# Designing a minibinder against a luciferase domain-containing protein

Target, a luciferase domain-containing protein: MTAASRALTRLATWPDLTEDRPSCGTGWALRSGGVEIAHFHSDMSVDLHLTARAIRRFERDLRHSTAIRLLPGSPWVTVHLECETDIDLLMTLVSAALQAHQRYPAADGAALPRCNDHREPALTRDGADGI

Starting minibinder: MSELEKKKKKLKKKLKKLKKIADEFEDEEAKEELEDLEIIFERLTNADFGDSFAEFMDLMIRYISRKLKKKKKK

Here is the predicted structure of the unmutated complex.
């Protein structure tokens, strides 16, 4: 029904992903082994744990898309889901996140990065983001 | 063959060509990036493959091509 629900339904068929409760406590998560890959907090967006390394590697592509919001210092990206093209983009980015986590696993005992849902509720800091 | 399968096949050819170039330059970073792109590509089914994926892959291929050109120039 919603774009987020359609995306979750498609991703749930992937053998590498399992639905679970998110560590932040709100909504749904997709997990691969011990790693949270995506958090679904709303009908129109997904927070994706793409990793800092993958964000740097794909920066040009990510900045070209109007559906992707990058937050400075965050290894999570927010993907807005308004149409099927956005969902197709999400499928690509989930595959990229899975590969990034498989190639560069986080060290045991490292603090888990917080998803973007807990970001400041009002707005971006001091208008630095512009849009 | 569907239009999406044709696009997928074309991207596979571009990746194969770039892997040969990366091998010729002995560029281990480019080889790793291309391997990762290949795995990302292979994980997607035809139902998941679309124009956004094709654009993403094309931009990454251009990026890697530019990096290899910089090394050739040096």
């Amino acid at each position: 029904m919603t774009a987020a629900s359609r995306a979750l339904t498609r991703l749930a068929t992937w053998p590498d992903l399992t639905e679970d409760r998110p560590s932040c406590g709100t909504g749904w998560a997709l997990r691969s082994g011990g790693v949270e890959i995506a958090h679904f907090h709303s009908d129109m967006s997904v927070d994706l744990h793409l990793t800092a390394r993958a964000i740097r590697r794909f920066e040009r592509d990510l900045r070209h898309s109007t559906a992707i919001r990058l937050l400075p210092g965050s290894p999570w990206v927010t993907v807005h889901l308004e149409c099927e093209t956005d969902i197709d983009l999400l499928m690509t980015l989930v595959s990229a996140a899975l590969q990034a986590h498989q190639r560069y696993p986080a060290a045991d005992g490292a603090a888990l990065p917080r998803c973007n849902d807990h970001r400041e509720p009002a707005l971006t800091r001091d208008g630095a983001d512009g849009i | 063959m569907s239009e999406l399968e044709k696009k997928k096949k074309k991207l596979k050819k571009k990746l194969k060509k770039l892997k040969k170039i990366a091998d010729e330059f002995e560029d281990e970073e480019a080889k790793e990036e291309l391997e990762d792109l290949e795995i990302i590509f292979e994980r997607l089914t035809n139902a998941d493959f679309g124009d956004s994926f094709a654009e993403f892959m094309d931009l990454m291929i251009r990026y890697i091509s530019r990096k290899l050109k910089k090394k050739k120039k040096k």

The target site is mostly helical, with a basic patch (Arg57, Arg60, Arg103), a largely nonpolar stretch (Leu89 to Ala96) and a loop bearing Trp14 and Asp16. The binder meets it with helices 2 and 3 and the loop between them. All structures and outcomes here are computed predictions, not measurements.

Each mutant is built from, and compared with, the incumbent: the best design so far.

## 1. E33Q and R43K

Problem: What is the likely effect of E33Q with R43K?

Solution: Likely a large loss in binding. Binder Glu33 rests against target Arg57, while binder Arg43 pairs with target Asp16, hydrogen-bonds to Ser95 and Gln102, and lies against Trp14 and Leu98. Lysine may be unable to reproduce arginine's network, but the mutant cannot be placed reliably and neither substitution is isolated.

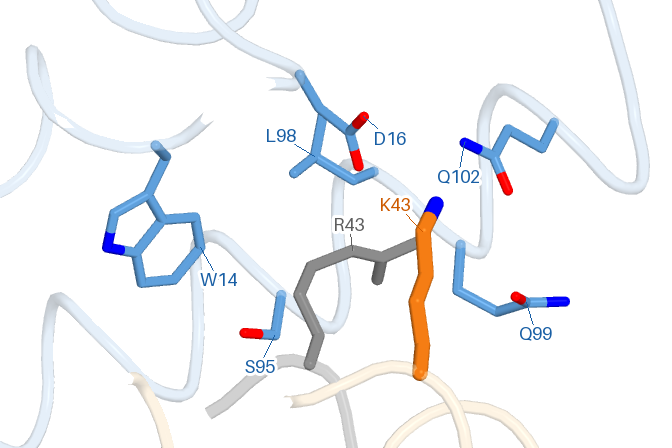
R43K near target Trp14, Asp16 and Ser95, with the old side chain gray, the new one orange and target residues blue. Each close-up shows one of several predicted models, with close polar atoms joined by dashes; the discussion ignores those that don't recur across predictions.

## 2. E33Q and F53Y

Problem: Can the E33Q, F53Y mutant out-bind the incumbent?

Solution: No, it is predicted to fall short. Binder position 33 loses its charge beside target Arg57, and the binder's loop ring that meets target Thr92 gains a hydroxyl. Either could matter; there is no trustworthy pose to consult.

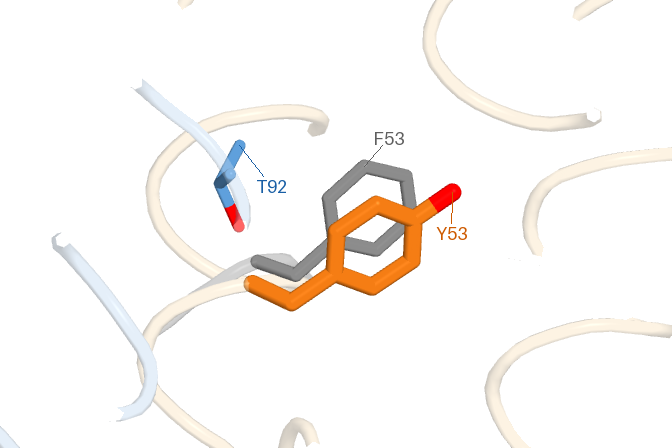
F53Y beside target Thr92.

## 3. E35Y and D36E

Problem: Would E35Y with D36E hurt how this binder sticks?

Solution: Yes, it is predicted to hurt badly. On helix 2, binder Glu35 forms a salt bridge with target Arg103, and binder Asp36 with target Arg57 and Arg103. Removing one acid and lengthening the other may spoil this charge pairing, though the new contacts are uncertain.

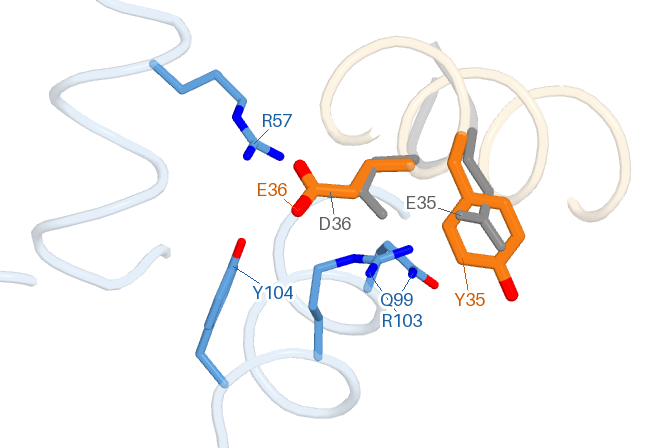
D36E and E35Y, laid onto the earlier design's pose, near target Arg57, Gln99 and Arg103.

## 4. R43N and Y63E

Problem: Suppose R43N and Y63E are present. Does the design become a poorer binder?

Solution: Yes, a far poorer one, by prediction, with no dependable pose. Binder Tyr63 only grazes target Arg57, so suspicion falls on binder position 43, where short, neutral asparagine cannot form a salt bridge with target Asp16. Y63E may contribute too.

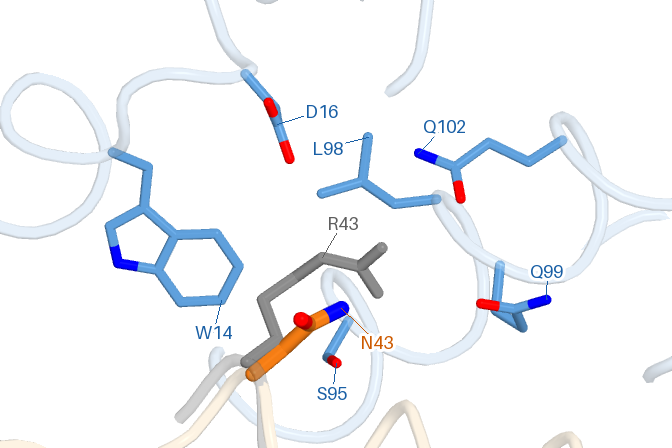
R43N near target Trp14, Asp16 and Ser95.

## 5. A47Y and F53P

Problem: Assuming the A47Y, F53P mutant is built, would it beat the incumbent?

Solution: Most likely, yes. Binder Ala47 offers only a backbone hydrogen bond to target Arg10, whereas tyrosine lies against target Trp14, Pro15 and Asp16. Proline in the binder's loop gives up contact with target Thr92. The new aromatic packing plausibly outweighs that loss, though proline may also stiffen the loop. Both substitutions carry forward.

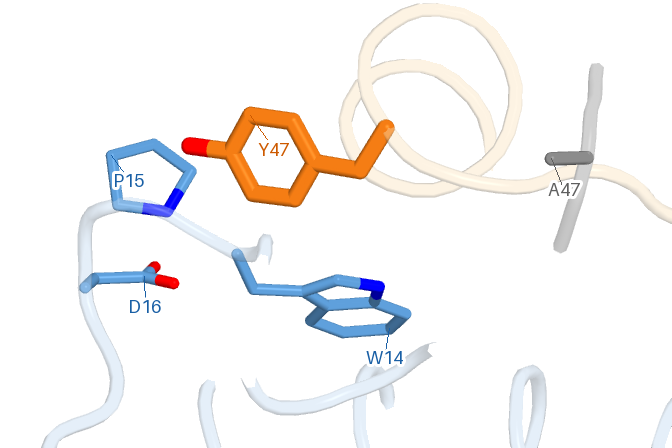
A47Y, with the old binder laid onto the new pose, beside target Trp14, Pro15 and Asp16.

## 6. R43Y and D51E

Problem: How does the R43Y, D51E mutant bind compared with the incumbent?

Solution: It is predicted to bind more weakly. The binder loses the charge that pairs with target Asp16 and lengthens its loop residue Asp51, which has a backbone hydrogen bond with target Asp88. Either could be responsible, as the mutant's placement is unresolved.

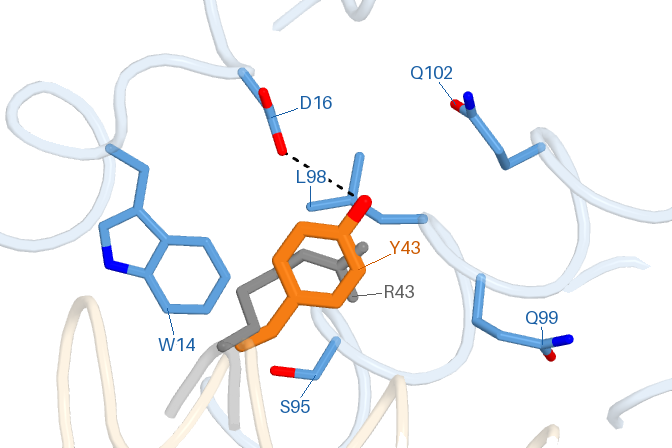
R43Y near target Trp14, Asp16 and Leu98.

## 7. D36E and M57G

Problem: What is the likely effect of D36E with M57G?

Solution: Likely a loss in binding. Binder Glu36 keeps the salt bridges to target Arg57 and Arg103 but drops the hydrogen bond to Gln99. Nearby, binder Glu32 and Glu35 lose links to target Tyr104 and Arg103, respectively. Glycine removes the methionine's contact with target Thr92 and may loosen helix 3.

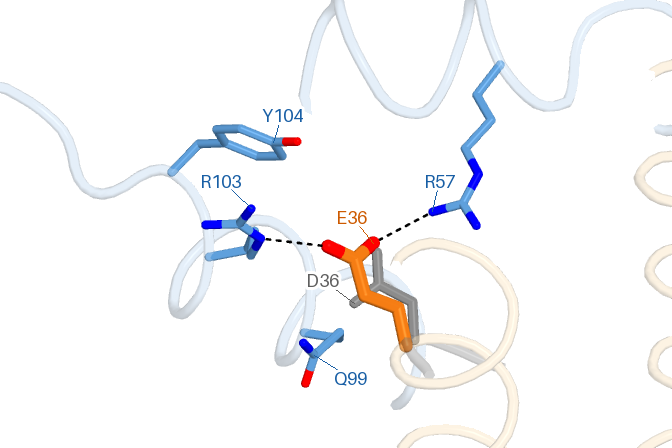
D36E among target Arg57, Gln99, Arg103 and Tyr104.

## 8. L37I and Y63T

Problem: Can the L37I, Y63T mutant out-bind the incumbent?

Solution: Yes, it is predicted to. Binder Tyr63 merely brushes target Asp61, whereas the smaller threonine hydrogen-bonds to it. That bond is the likelier explanation, since binder position 37 makes no lasting contact before or after, but an indirect effect remains possible. Both substitutions are kept.

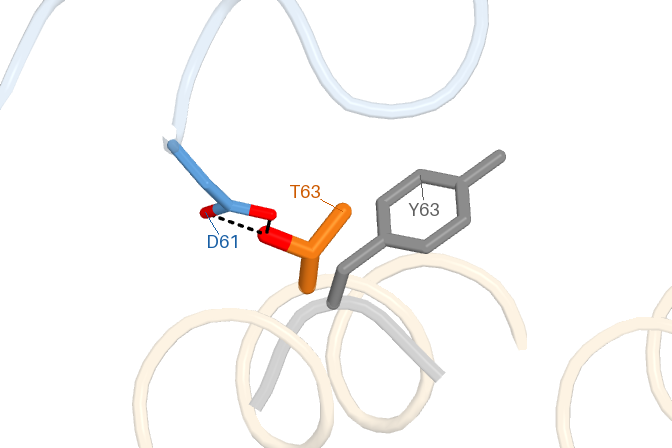
Y63T beside target Asp61.

## 9. R43I and F56Y

Problem: Would R43I with F56Y hurt binding?

Solution: Yes, it is predicted to hurt severely, leaving no credible pose. Isoleucine cannot supply binder Arg43's polar bonds. Binder Phe56 nestles among target Asp61, Leu62, Leu89, Thr92 and Leu93, a mostly greasy setting where an added hydroxyl may be costly. The two effects cannot be separated.

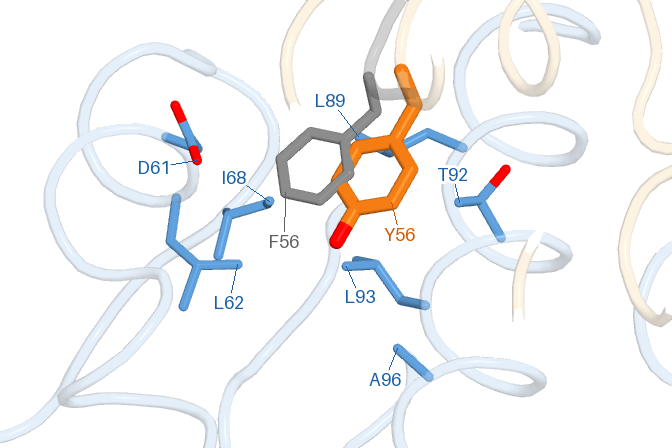
F56Y, laid onto the earlier design's pose, among target Leu62, Leu89, Thr92 and Leu93.

## 10. F25Y and K67D

Problem: Suppose F25Y and K67D are present. Does the design become a poorer binder?

Solution: No, a better one is expected. Binder Lys67 has no stable partner, but aspartate forms a salt bridge with target Arg57, which gives up its bridges to binder Glu32 and Asp36. Reversing the charge plausibly suits this basic patch. Binder position 25 stays off the interface. Both substitutions join the incumbent.

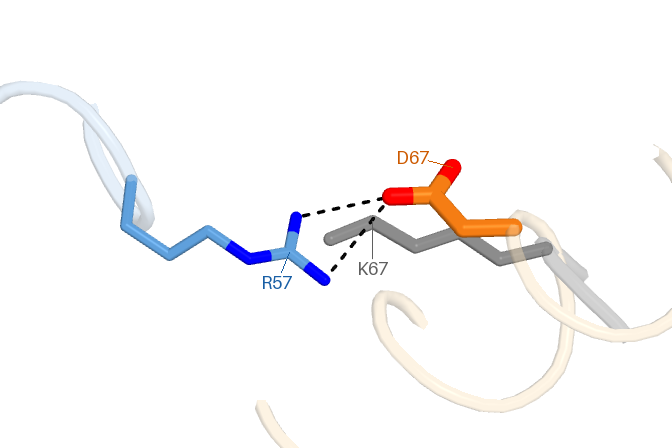
K67D beside target Arg57.

## 11. D48V and R66E

Problem: Assuming the D48V, R66E mutant is built, would it beat the incumbent?

Solution: Probably not; it would fall short. Valine keeps binder Asp48's contact with target Met91 but loses Trp14 and the Arg10 salt bridge. The binder loop's backbone bonds with target Asp88 also disappear. Removing binder Arg66 may ease repulsion from target Arg60, but apparently not enough to compensate.

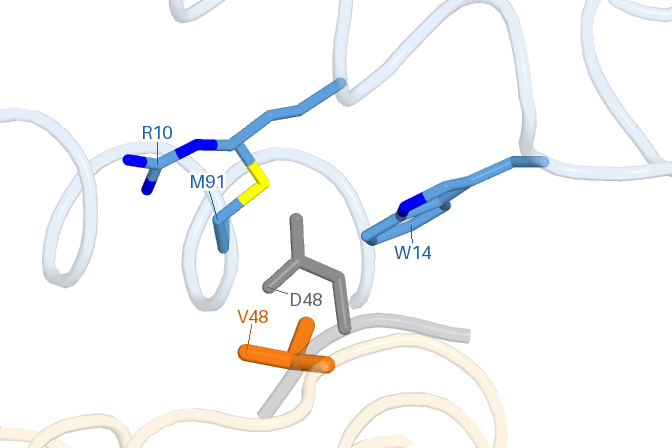
D48V near target Arg10, Trp14 and Met91.

## 12. E33D, E35Y and Y47V

Problem: How does the E33D, E35Y, Y47V mutant bind compared with the incumbent?

Solution: It is predicted to bind much more weakly. Binder Asp33 still pairs with target Arg57, but binder Tyr35 forfeits the salt bridge to target Arg103. Binder Val47 reaches only target Trp14, losing Pro15 and tyrosine's hydrogen bond to Asp16. These losses probably add up.

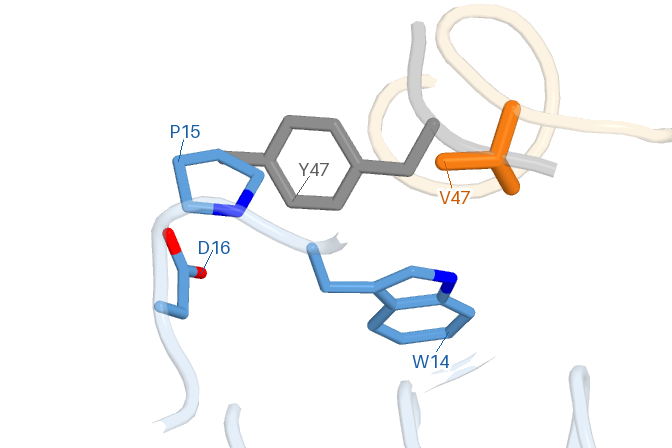
Y47V beside target Trp14, Pro15 and Asp16.

## 13. D48V and L59K

Problem: What is the likely effect of D48V with L59K?

Solution: Likely a loss in binding. Binder Lys59 retains leucine's contact with target Asp61 but not His64. Binder Val48 touches target Trp14 and Met91 this time, yet the Arg10 salt bridge and Asp88 backbone bonds vanish again. The repetition suggests that packing alone cannot replace the aspartate.

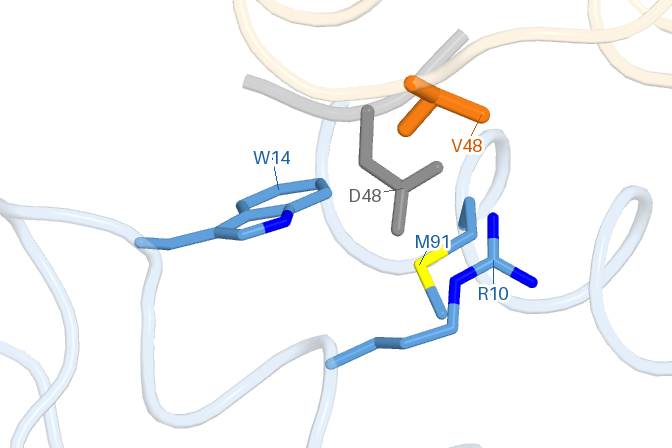
D48V with target Arg10, Trp14 and Met91.

## 14. L18A, E42K and M57L

Problem: Can the L18A, E42K, M57L mutant out-bind the incumbent?

Solution: Yes, the prediction says it can. Binder Met57 only skims target Thr92 in the incumbent, while leucine settles against it. Closer nonpolar packing may explain the gain, although binder positions 18 and 42, both without persistent target contacts, could act indirectly. All three substitutions carry forward.

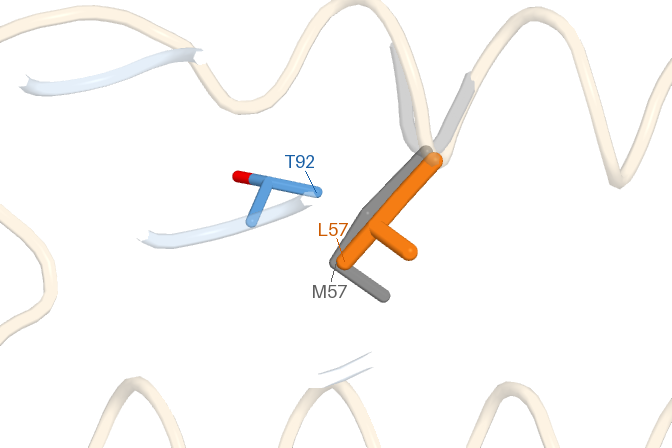
M57L beside target Thr92.

## 15. L57E and T63I

Problem: Would L57E with T63I hurt how this binder sticks?

Solution: Yes, it is predicted to hurt greatly. Charged binder Glu57 abandons target Thr92. Binder Ile63, lacking a hydroxyl, loses the hydrogen bond to target Asp61 and most contact with Phe58. Binder Phe56 also slips from target Asp61 and Leu62, suggesting that helix 3 sits less snugly.

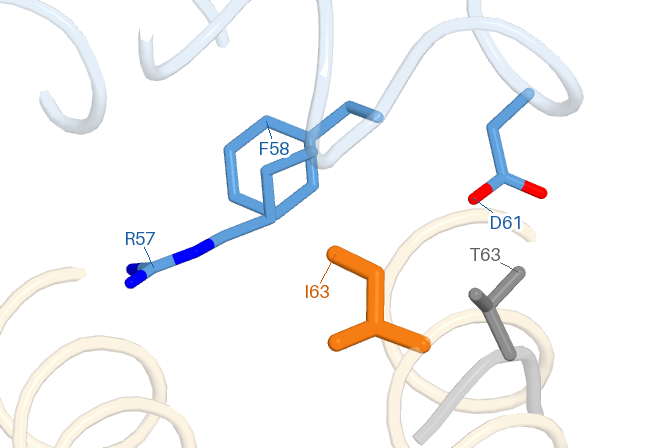
T63I near target Arg57, Phe58 and Asp61.

## 16. D51E and D67Y

Problem: Suppose D51E and D67Y are present. Does the design become a poorer binder?

Solution: Yes, a much poorer one is expected. Binder position 51 loses its backbone bond with target Asp88. Target Arg57 loses its salt bridges to binder positions 67 and 33 and returns to binder Asp36, which seems insufficient compensation.

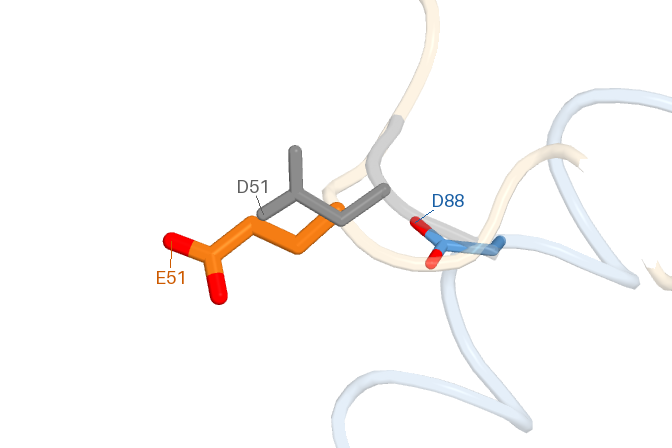
D51E beside target Asp88.

## 17. D36Y and A54Y

Problem: Assuming the D36Y, A54Y mutant is built, would it beat the incumbent?

Solution: Probably not; it would fall short. Binder Tyr36 gains packing against target Phe58, Ala96 and Ala100, plus hydrogen bonds to the target backbone, but sacrifices the salt bridge to target Arg103. Binder position 54 has no regular partner either way. Charge may matter more here than added surface.

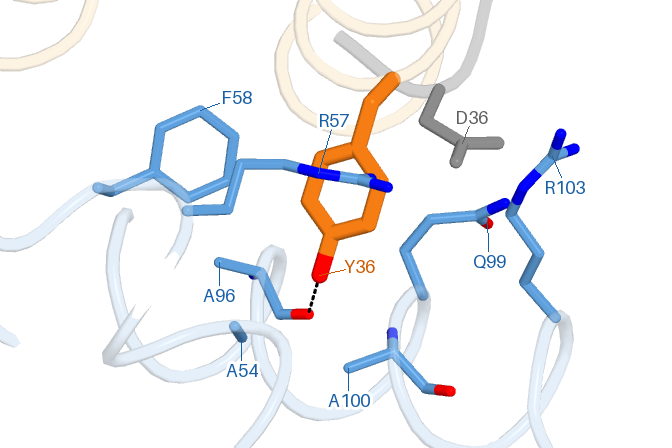
D36Y among target Phe58, Ala96, Gln99, Ala100 and Arg103.

## 18. I40T and L57I

Problem: How does the I40T, L57I mutant bind compared with the incumbent?

Solution: It is predicted to bind more weakly. Binder Ile40 covers target Ser95, Ala96 and Gln99; the smaller, polar threonine holds only Ser95. Binder Ile57 scarcely reaches target Thr92, and binder Arg43 loses contact with target Leu98. Thinner packing is the probable cause.

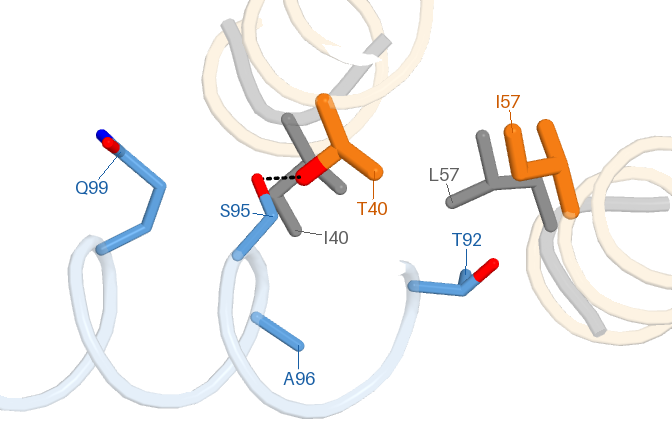
I40T and L57I near target Thr92, Ser95, Ala96 and Gln99.

## The resulting design

Mutant 14 is the best overall, with predicted binding far better than the start. It carries L18A, F25Y, L37I, E42K, A47Y, F53P, M57L, Y63T and K67D.

Final sequence: MSELEKKKKKLKKKLKKAKKIADEYEDEEAKEELEDIEIIFKRLTNYDFGDSPAEFLDLMIRTISRDLKKKKKK

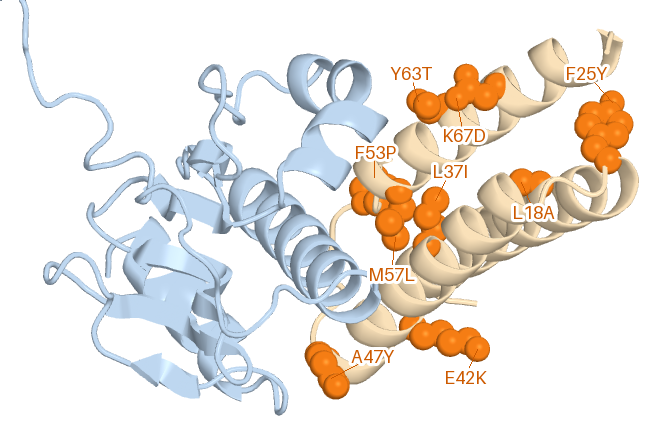
The final complex, with the target pale blue, the binder pale orange and side chains that differ from the start as orange spheres.

## What this target wants

Because substitutions always come in groups, each positional preference is an inference.

The predictions favor a nonpolar center: binder Ile40, Phe56 and Leu57 against the target helix around Thr92 and Ala96. Beside it, they favor binder Arg43 and Tyr47, which combine packing against target Trp14 with polar bonds to Asp16, and a small hydroxyl-bearing residue, binder Thr63, for target Asp61.

Around the edges they favor acids: binder Glu35 and Asp36 for target Arg103, binder Glu33 and Asp67 for target Arg57, and binder Asp48 for target Arg10. Binder Asp51 appears to help hold the loop against target Asp88.

The predictions argue against replacing binder Arg43, even with lysine, trading those acids for neutral side chains, or lengthening Asp36 or Asp51. They also disfavor making the binder's center smaller or more polar, shrinking its Tyr47, or removing the hydroxyl from its Thr63.